Engineer: The target is bacterial phosphoheptose isomerase, with this sequence: MKYTSQLMQDRPELLPLQENLEKAVQVAVQCYQQGGTIFTCGNGGSAADSEHIVGELLKGFLKKRPLSPDVAQRINEQAGADIACRLQQGLGAVSLVSFSAAQTAVINDLGADLMYAQQLTGLCKKGDVVIGLSTSGNAANVANAFYVAKALGATTIAMTGRTGGKLREVADILLNVPADETPRIQEYHLPVYHAFCADVEEHFFQA

The starting minibinder is: HETRRERRDRRAEEFFQAYMAAAAQARRAMQRIQRYRRRRRRGQGNGGDDSELEEFDERLFNRYAQQARAQHNQYMRALAQ

This is the structural model for those sequences.
Amino acid sequence: MKYTSQLMQDRPELLPLQENLEKAVQVAVQCYQQGGTIFTCGNGGSAADSEHIVGELLKGFLKKRPLSPDVAQRINEQAGADIACRLQQGLGAVSLVSFSAAQTAVINDLGADLMYAQQLTGLCKKGDVVIGLSTSGNAANVANAFYVAKALGATTIAMTGRTGGKLREVADILLNVPADETPRIQEYHLPVYHAFCADVEEHFFQA
Amino acid sequence: HETRRERRDRRAEEFFQAYMAAAAQARRAMQRIQRYRRRRRRGQGNGGDDSELEEFDERLFNRYAQQARAQHNQYMRALAQ
């Protein structure tokens, strides 16, 4: 995998994560081949990271991602104009942090620790992927999302600090970066999820 | 007297530090390799000598990469105790 390999060359302290990062890419590719969706969640700066991942999947990251000719033609027929040339093929992704009204309702009615888990009961299908970011690895709302995801037949990927915390035991795939402090952990998470998104894009798009 | 938890945590920390030290050595080797590759792309390298230096540093990188993975595996096992 091109971008995972480049990351490991640039940051050899991440080499122990290489197998799991490659597995995460493979699982994401399989998810999209089956028409599935990647969900993301996290708290604070990790909530911003969860939205960032989705942004890299929903439109071109390093590639232009042209629409298929059939889809492009059908869009332009509906529009009566050529808007398809300005669009890029997205990979389906949703950040569970983006639905403010649903979040406040769940927090108020069911409990804050269920704010992501509740959304997955309605959105998550077998073969989907859930990426949870928790610098400590101990965020309850992420762990609860993972319990629901696993029950529904989705694969869970945790991005954490060096110990993995509780998510070390819960996640199907652990990406625990070698840092203890939240800012340093999040600085490592960025190039990791960039390599992840770039390698997924590399699989599906030529240019 | 050191408790069982404290011995485990101390051993885990020793493995973690050894892993980071091996990774630092691998990083130094890769930085030299990247310098040789940049010189080659610009046509500024001493062809034969740079190839031998790059090959040496590739072996060194692989040795320290293997060390880093091994120490990290020991670290993860220690955490699981």

All structures and effects on binding here are computed predictions, not measurements.

The first design is Y75D. On the binder's second helix, Y75 hydrogen-bonds to the backbone and side chain of target R162. What does aspartate do?

Analyst: Predicted affinity falls sharply, and the binder can no longer be placed reliably on the target. An acid might seem a natural partner for arginine, but aspartate is probably too short to reach where tyrosine does. The starting sequence remains the working design.

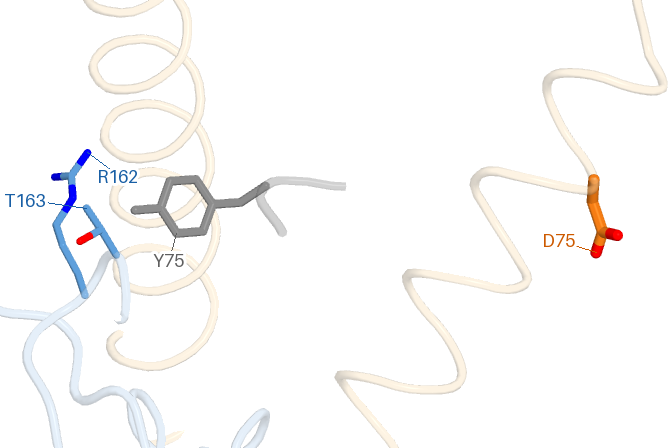
Y75D is laid onto the earlier pose, with the old side chain gray, the new one orange, and target R162 and T163 blue. Each close-up shows one of several predicted models, with close polar atoms joined by dashes; a bond that most other predictions lack is treated as absent in the text.

Engineer: What about Y75M, which also removes the tyrosine that bonds to target R162?

Analyst: Predicted binding is about the same, so the working design keeps Y75. Methionine rests against target R162 without the hydrogen bonds. Binder L79 also loses contact with target R168, and binder E13 comes near the like-charged target D180. Set beside aspartate, this suggests that reach and packing can stand in for hydrogen bonding here.

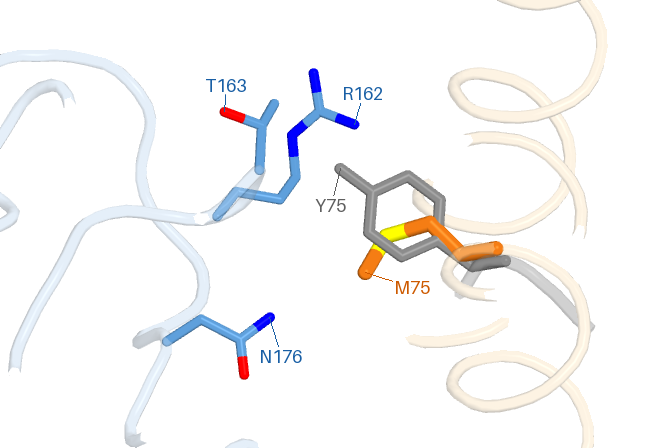
Y75M is shown with target R162, T163 and N176.

Engineer: On the first helix, binder A23 sits against target E13. How does A23H fare?

Analyst: It comes out far behind in the prediction, with no dependable binding arrangement. Alanine likely lets the helix approach the target closely, leaving little room for a ring.

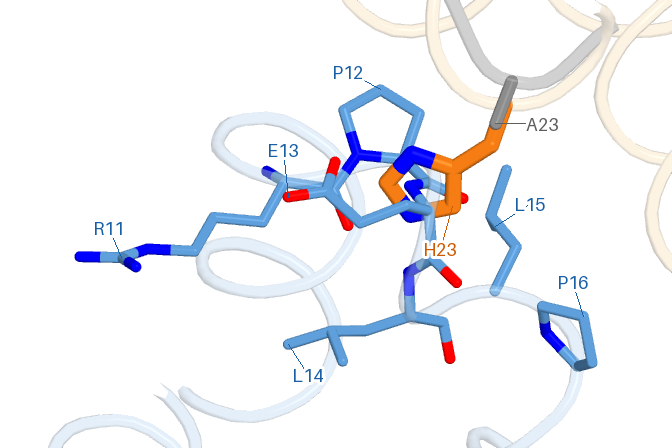
A23H is overlaid on the earlier pose near target P12, E13 and P16.

Engineer: Binder L79, near the end of the second helix, touches target T163 and R168. What happens with L79I?

Analyst: Predicted affinity is essentially unchanged, and L79 stays. Isoleucine keeps both contacts and adds a hydrogen bond from its backbone to target R168. A hydrophobic side chain of the same size seems to serve equally well.

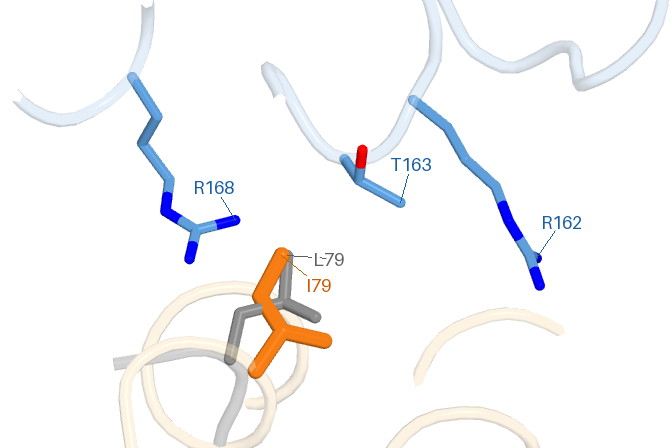
L79I appears beside target R162, T163 and R168.

Engineer: Binder Y19, on the first helix, lies against target E13, P16 and P178 and hydrogen-bonds to that glutamate's backbone. What does Y19R give?

Analyst: The design is predicted to bind far more weakly, and its position on the target becomes uncertain. Proline rings make good partners for an aromatic face. Flexible, charged arginine probably cannot reproduce that fit along with the backbone bond, even with a glutamate nearby.

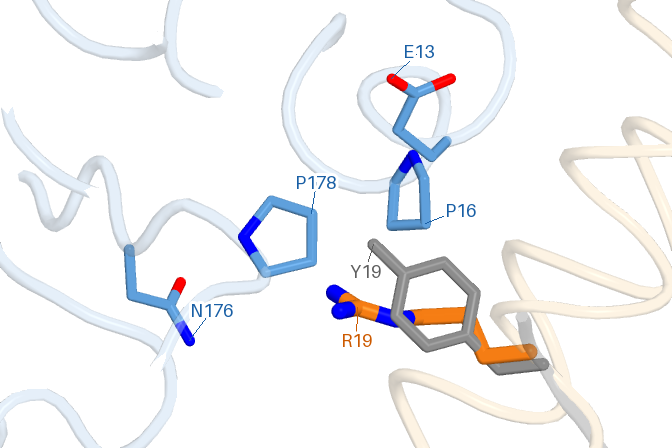
Y19R is superimposed on the earlier pose with target E13, P16, N176 and P178.

Engineer: The binder's own E13, also on the first helix, forms a salt bridge with target R162. What if it becomes tryptophan, E13W?

Analyst: That is computed to be highly unfavorable, and no trustworthy complex emerges. Losing the charge pair is a plausible cause, though this mutation alone cannot separate that from the added bulk.

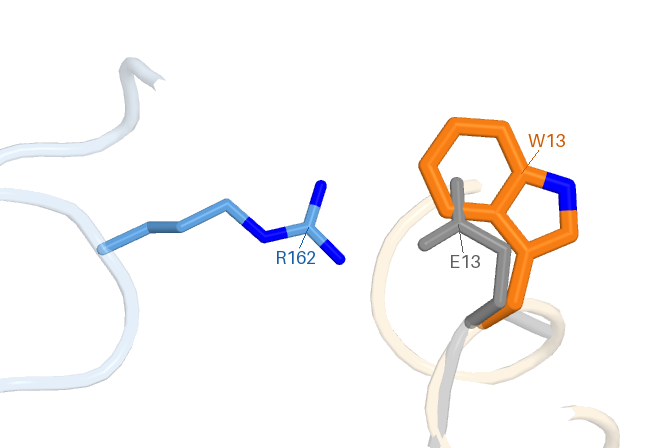
E13W is laid onto the earlier pose beside target R162.

Engineer: Back at binder L79, which leans on target T163 and R168, what does L79G do?

Analyst: It lands far behind in the prediction, and the binder's placement is unreliable. Glycine has no side chain to cover those residues and tends to destabilize helices. Either effect could explain why it costs so much where isoleucine is tolerated.

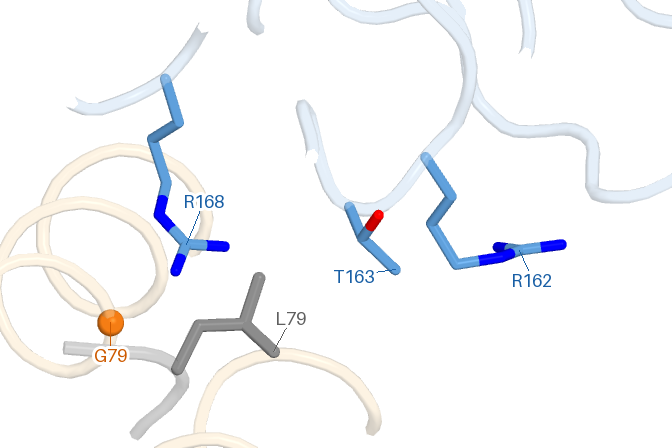
L79G is drawn with target R162, T163 and R168.

Engineer: E13Q puts glutamine at the binder's end of the salt bridge to target R162. How does it compare with the working design?

Analyst: Predicted affinity drops steeply. Glutamine only grazes target R162, and binder Y19 loses its packing against target E13. Since glutamine is nearly glutamate's shape, the negative charge is likely what matters, which fits the tryptophan result too.

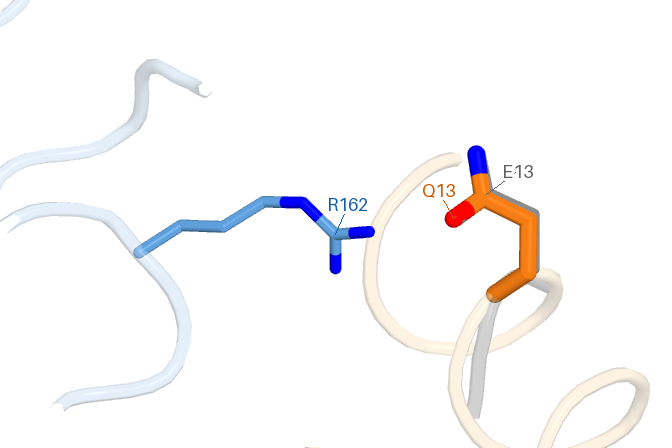
E13Q is shown with target R162.

Engineer: Binder A26, on the first helix, rests against target P12. What is the effect of A26S?

Analyst: Binding is predicted to be much weaker, with no well-defined complex. Serine adds only a hydroxyl, but a proline ring offers that group no hydrogen-bonding partner, and serine favors a helix less than alanine does. Both are possible reasons, though the contacts don't explain so large a drop.

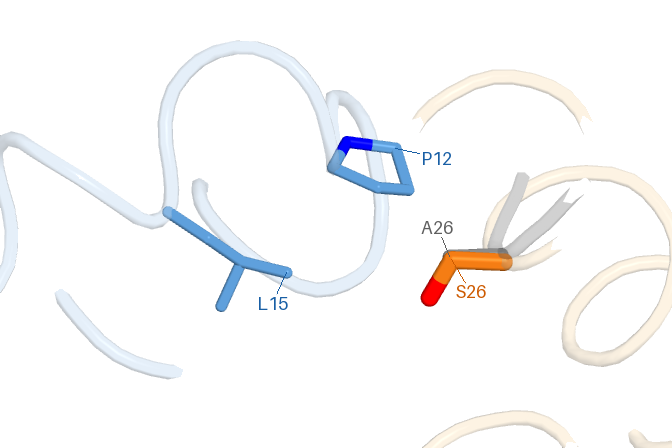
A26S appears next to target P12 and L15.

Engineer: On the same helix, binder M20 lies across target E13 and P178. What comes of M20E?

Analyst: The mutation is computed to be unfavorable. The new glutamate makes no lasting contact with the target, and binder Y75 loses its hydrogen bond to the side chain of target R162. An acid is probably repelled by target E13 and poorly matched to the nonpolar proline.

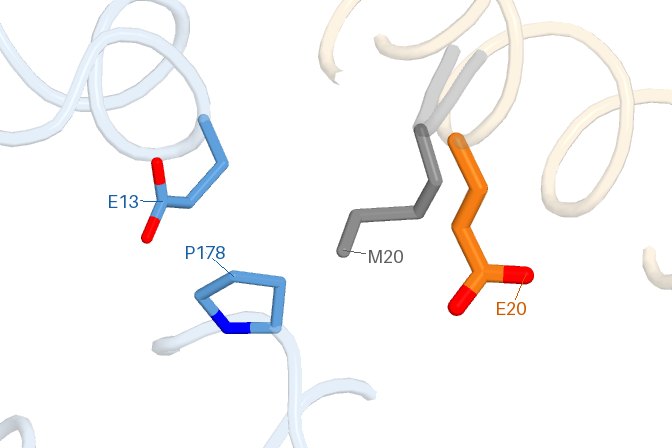
M20E is pictured with target E13 and P178.

Engineer: And A23M, replacing the binder alanine that touches target E13?

Analyst: Predicted affinity falls a long way, and the binding arrangement is again in doubt. Flexible, nonpolar methionine fares as poorly as histidine, which points to size as the likely problem.

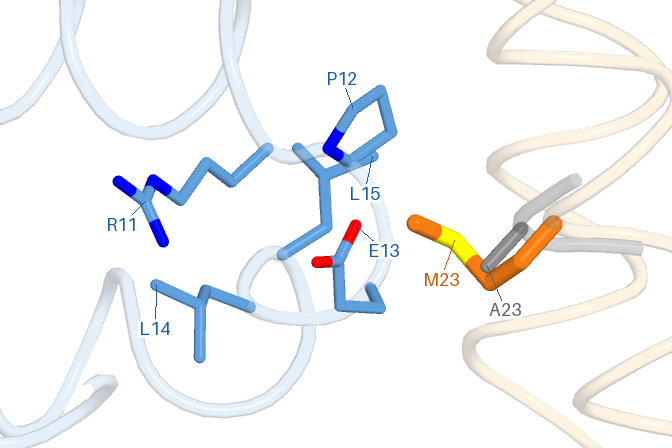
A23M is overlaid on the earlier pose near target P12, E13 and L14.

Engineer: L79Y brings an aromatic ring to where the binder's leucine meets target T163 and R168. Where does that land?

Analyst: It is predicted to bind more weakly, so the working design is still the starting sequence. Tyrosine loses target T163 and just brushes R168. Elsewhere, the backbone of binder M76 gains a hydrogen bond to target R168, while binder F61 parts from target L15. The long, flat ring seems to fit less well than a compact, branched side chain.

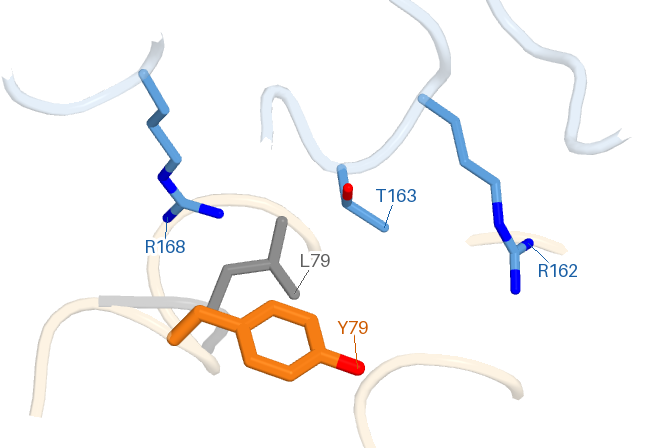
L79Y is shown beside target R162, T163 and R168.

Engineer: Binder N73, on the second helix, has no consistent contact with the target. What does N73R do?

Analyst: Predicted affinity rises, and N73R joins the working design. Arginine has no consistent target contact either, so the contacts don't explain the gain. It favors a helix more than asparagine does, and may steady the stretch that presents binder H72 to target P16 and binder Y75 to target R162.

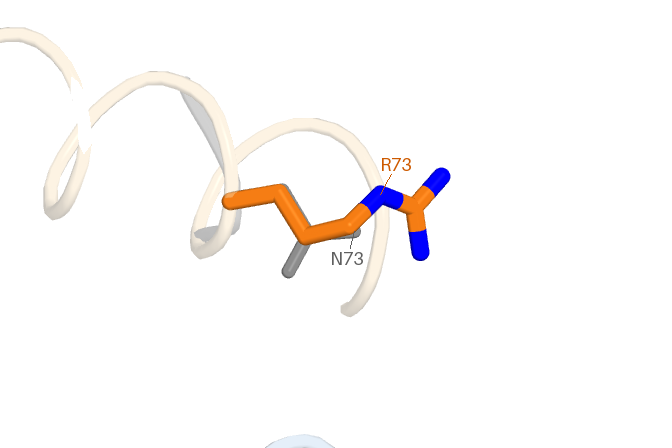
N73R is shown with no target residue near enough to draw.

Engineer: With R73 in place, binder A68 on that helix lightly touches target P16. How does A68V turn out?

Analyst: It comes out ahead in the prediction, so the working design now carries both mutations. Valine packs against target P16. Compared with the previous working design, binder A26 gains packing against target P12, while binder M76 loses a contact with target N176. Valine's two extra methyl groups probably fill a gap beside the proline ring.

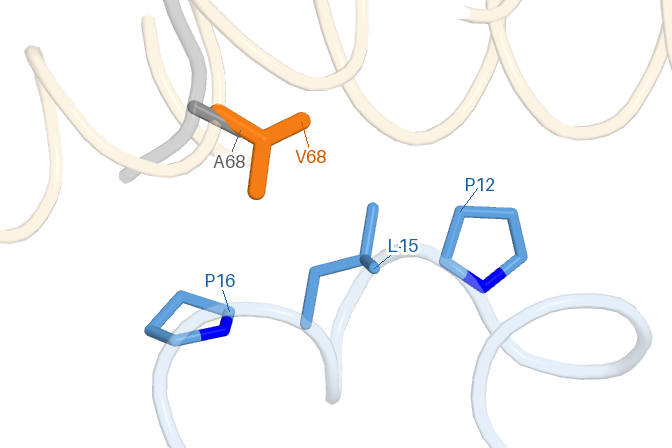
A68V appears with target P12, L15 and P16.

Engineer: In that working design, M20F replaces the binder methionine lying against target E13 and P178. What follows?

Analyst: Predicted affinity falls, so M20 stays. Phenylalanine touches the same two residues, but binder Y75 loses its hydrogen bond to the side chain of target R162, as with M20E. That loss may not be the whole cause, since Y75M does without the bond. Methionine's flexibility may allow a fit that a rigid ring disturbs.

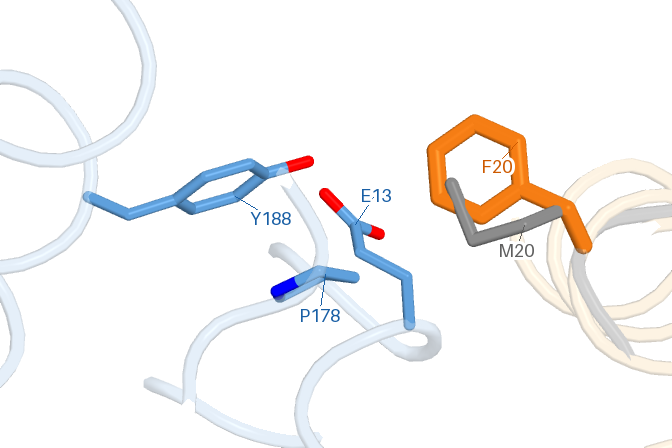
M20F is drawn with target E13, P178 and Y188.

Engineer: Which design is best overall?

Analyst: The one with N73R and A68V. It is predicted to bind more tightly than the start, with a confidently modelled interface. Its sequence is: HETRRERRDRRAEEFFQAYMAAAAQARRAMQRIQRYRRRRRRGQGNGGDDSELEEFDERLFNRYAQQVRAQHRQYMRALAQ

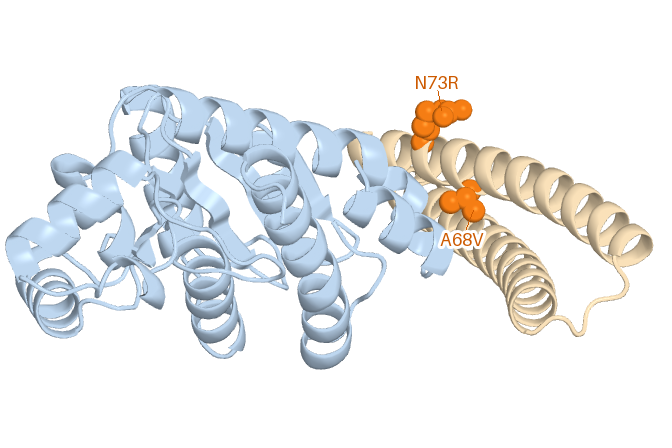
The whole final complex shows the target in pale blue and the binder in pale orange, with binder V68 and R73 as orange spheres.

Engineer: What does this target want from a binder?

Analyst: The predictions favor two helices that cover target P12, P16 and P178 and engage target R162 and R168.

On the binder's first helix, they favor glutamate at 13 to pair with target R162, tyrosine at 19 to meet the prolines and the backbone of target E13, and flexible, nonpolar methionine at 20. Alanine suits 23 and 26, where the helix seems to run close to the target. Binder F16 also lies against target R162 and P178, though no mutation tests it.

On the second helix, they favor valine at 68 against target P16, a long side chain such as tyrosine or methionine at 75, and leucine or isoleucine at 79. Arginine at 73 helps, apparently indirectly. Binder R69, which hydrogen-bonds to target Q18, and binder H72 add contacts whose importance is untested.

The predictions argue against removing the charge at binder position 13, arginine at 19, an acid at 20 or 75, bulk at 23, serine at 26, an aromatic ring at 20 or 79, and glycine at 79.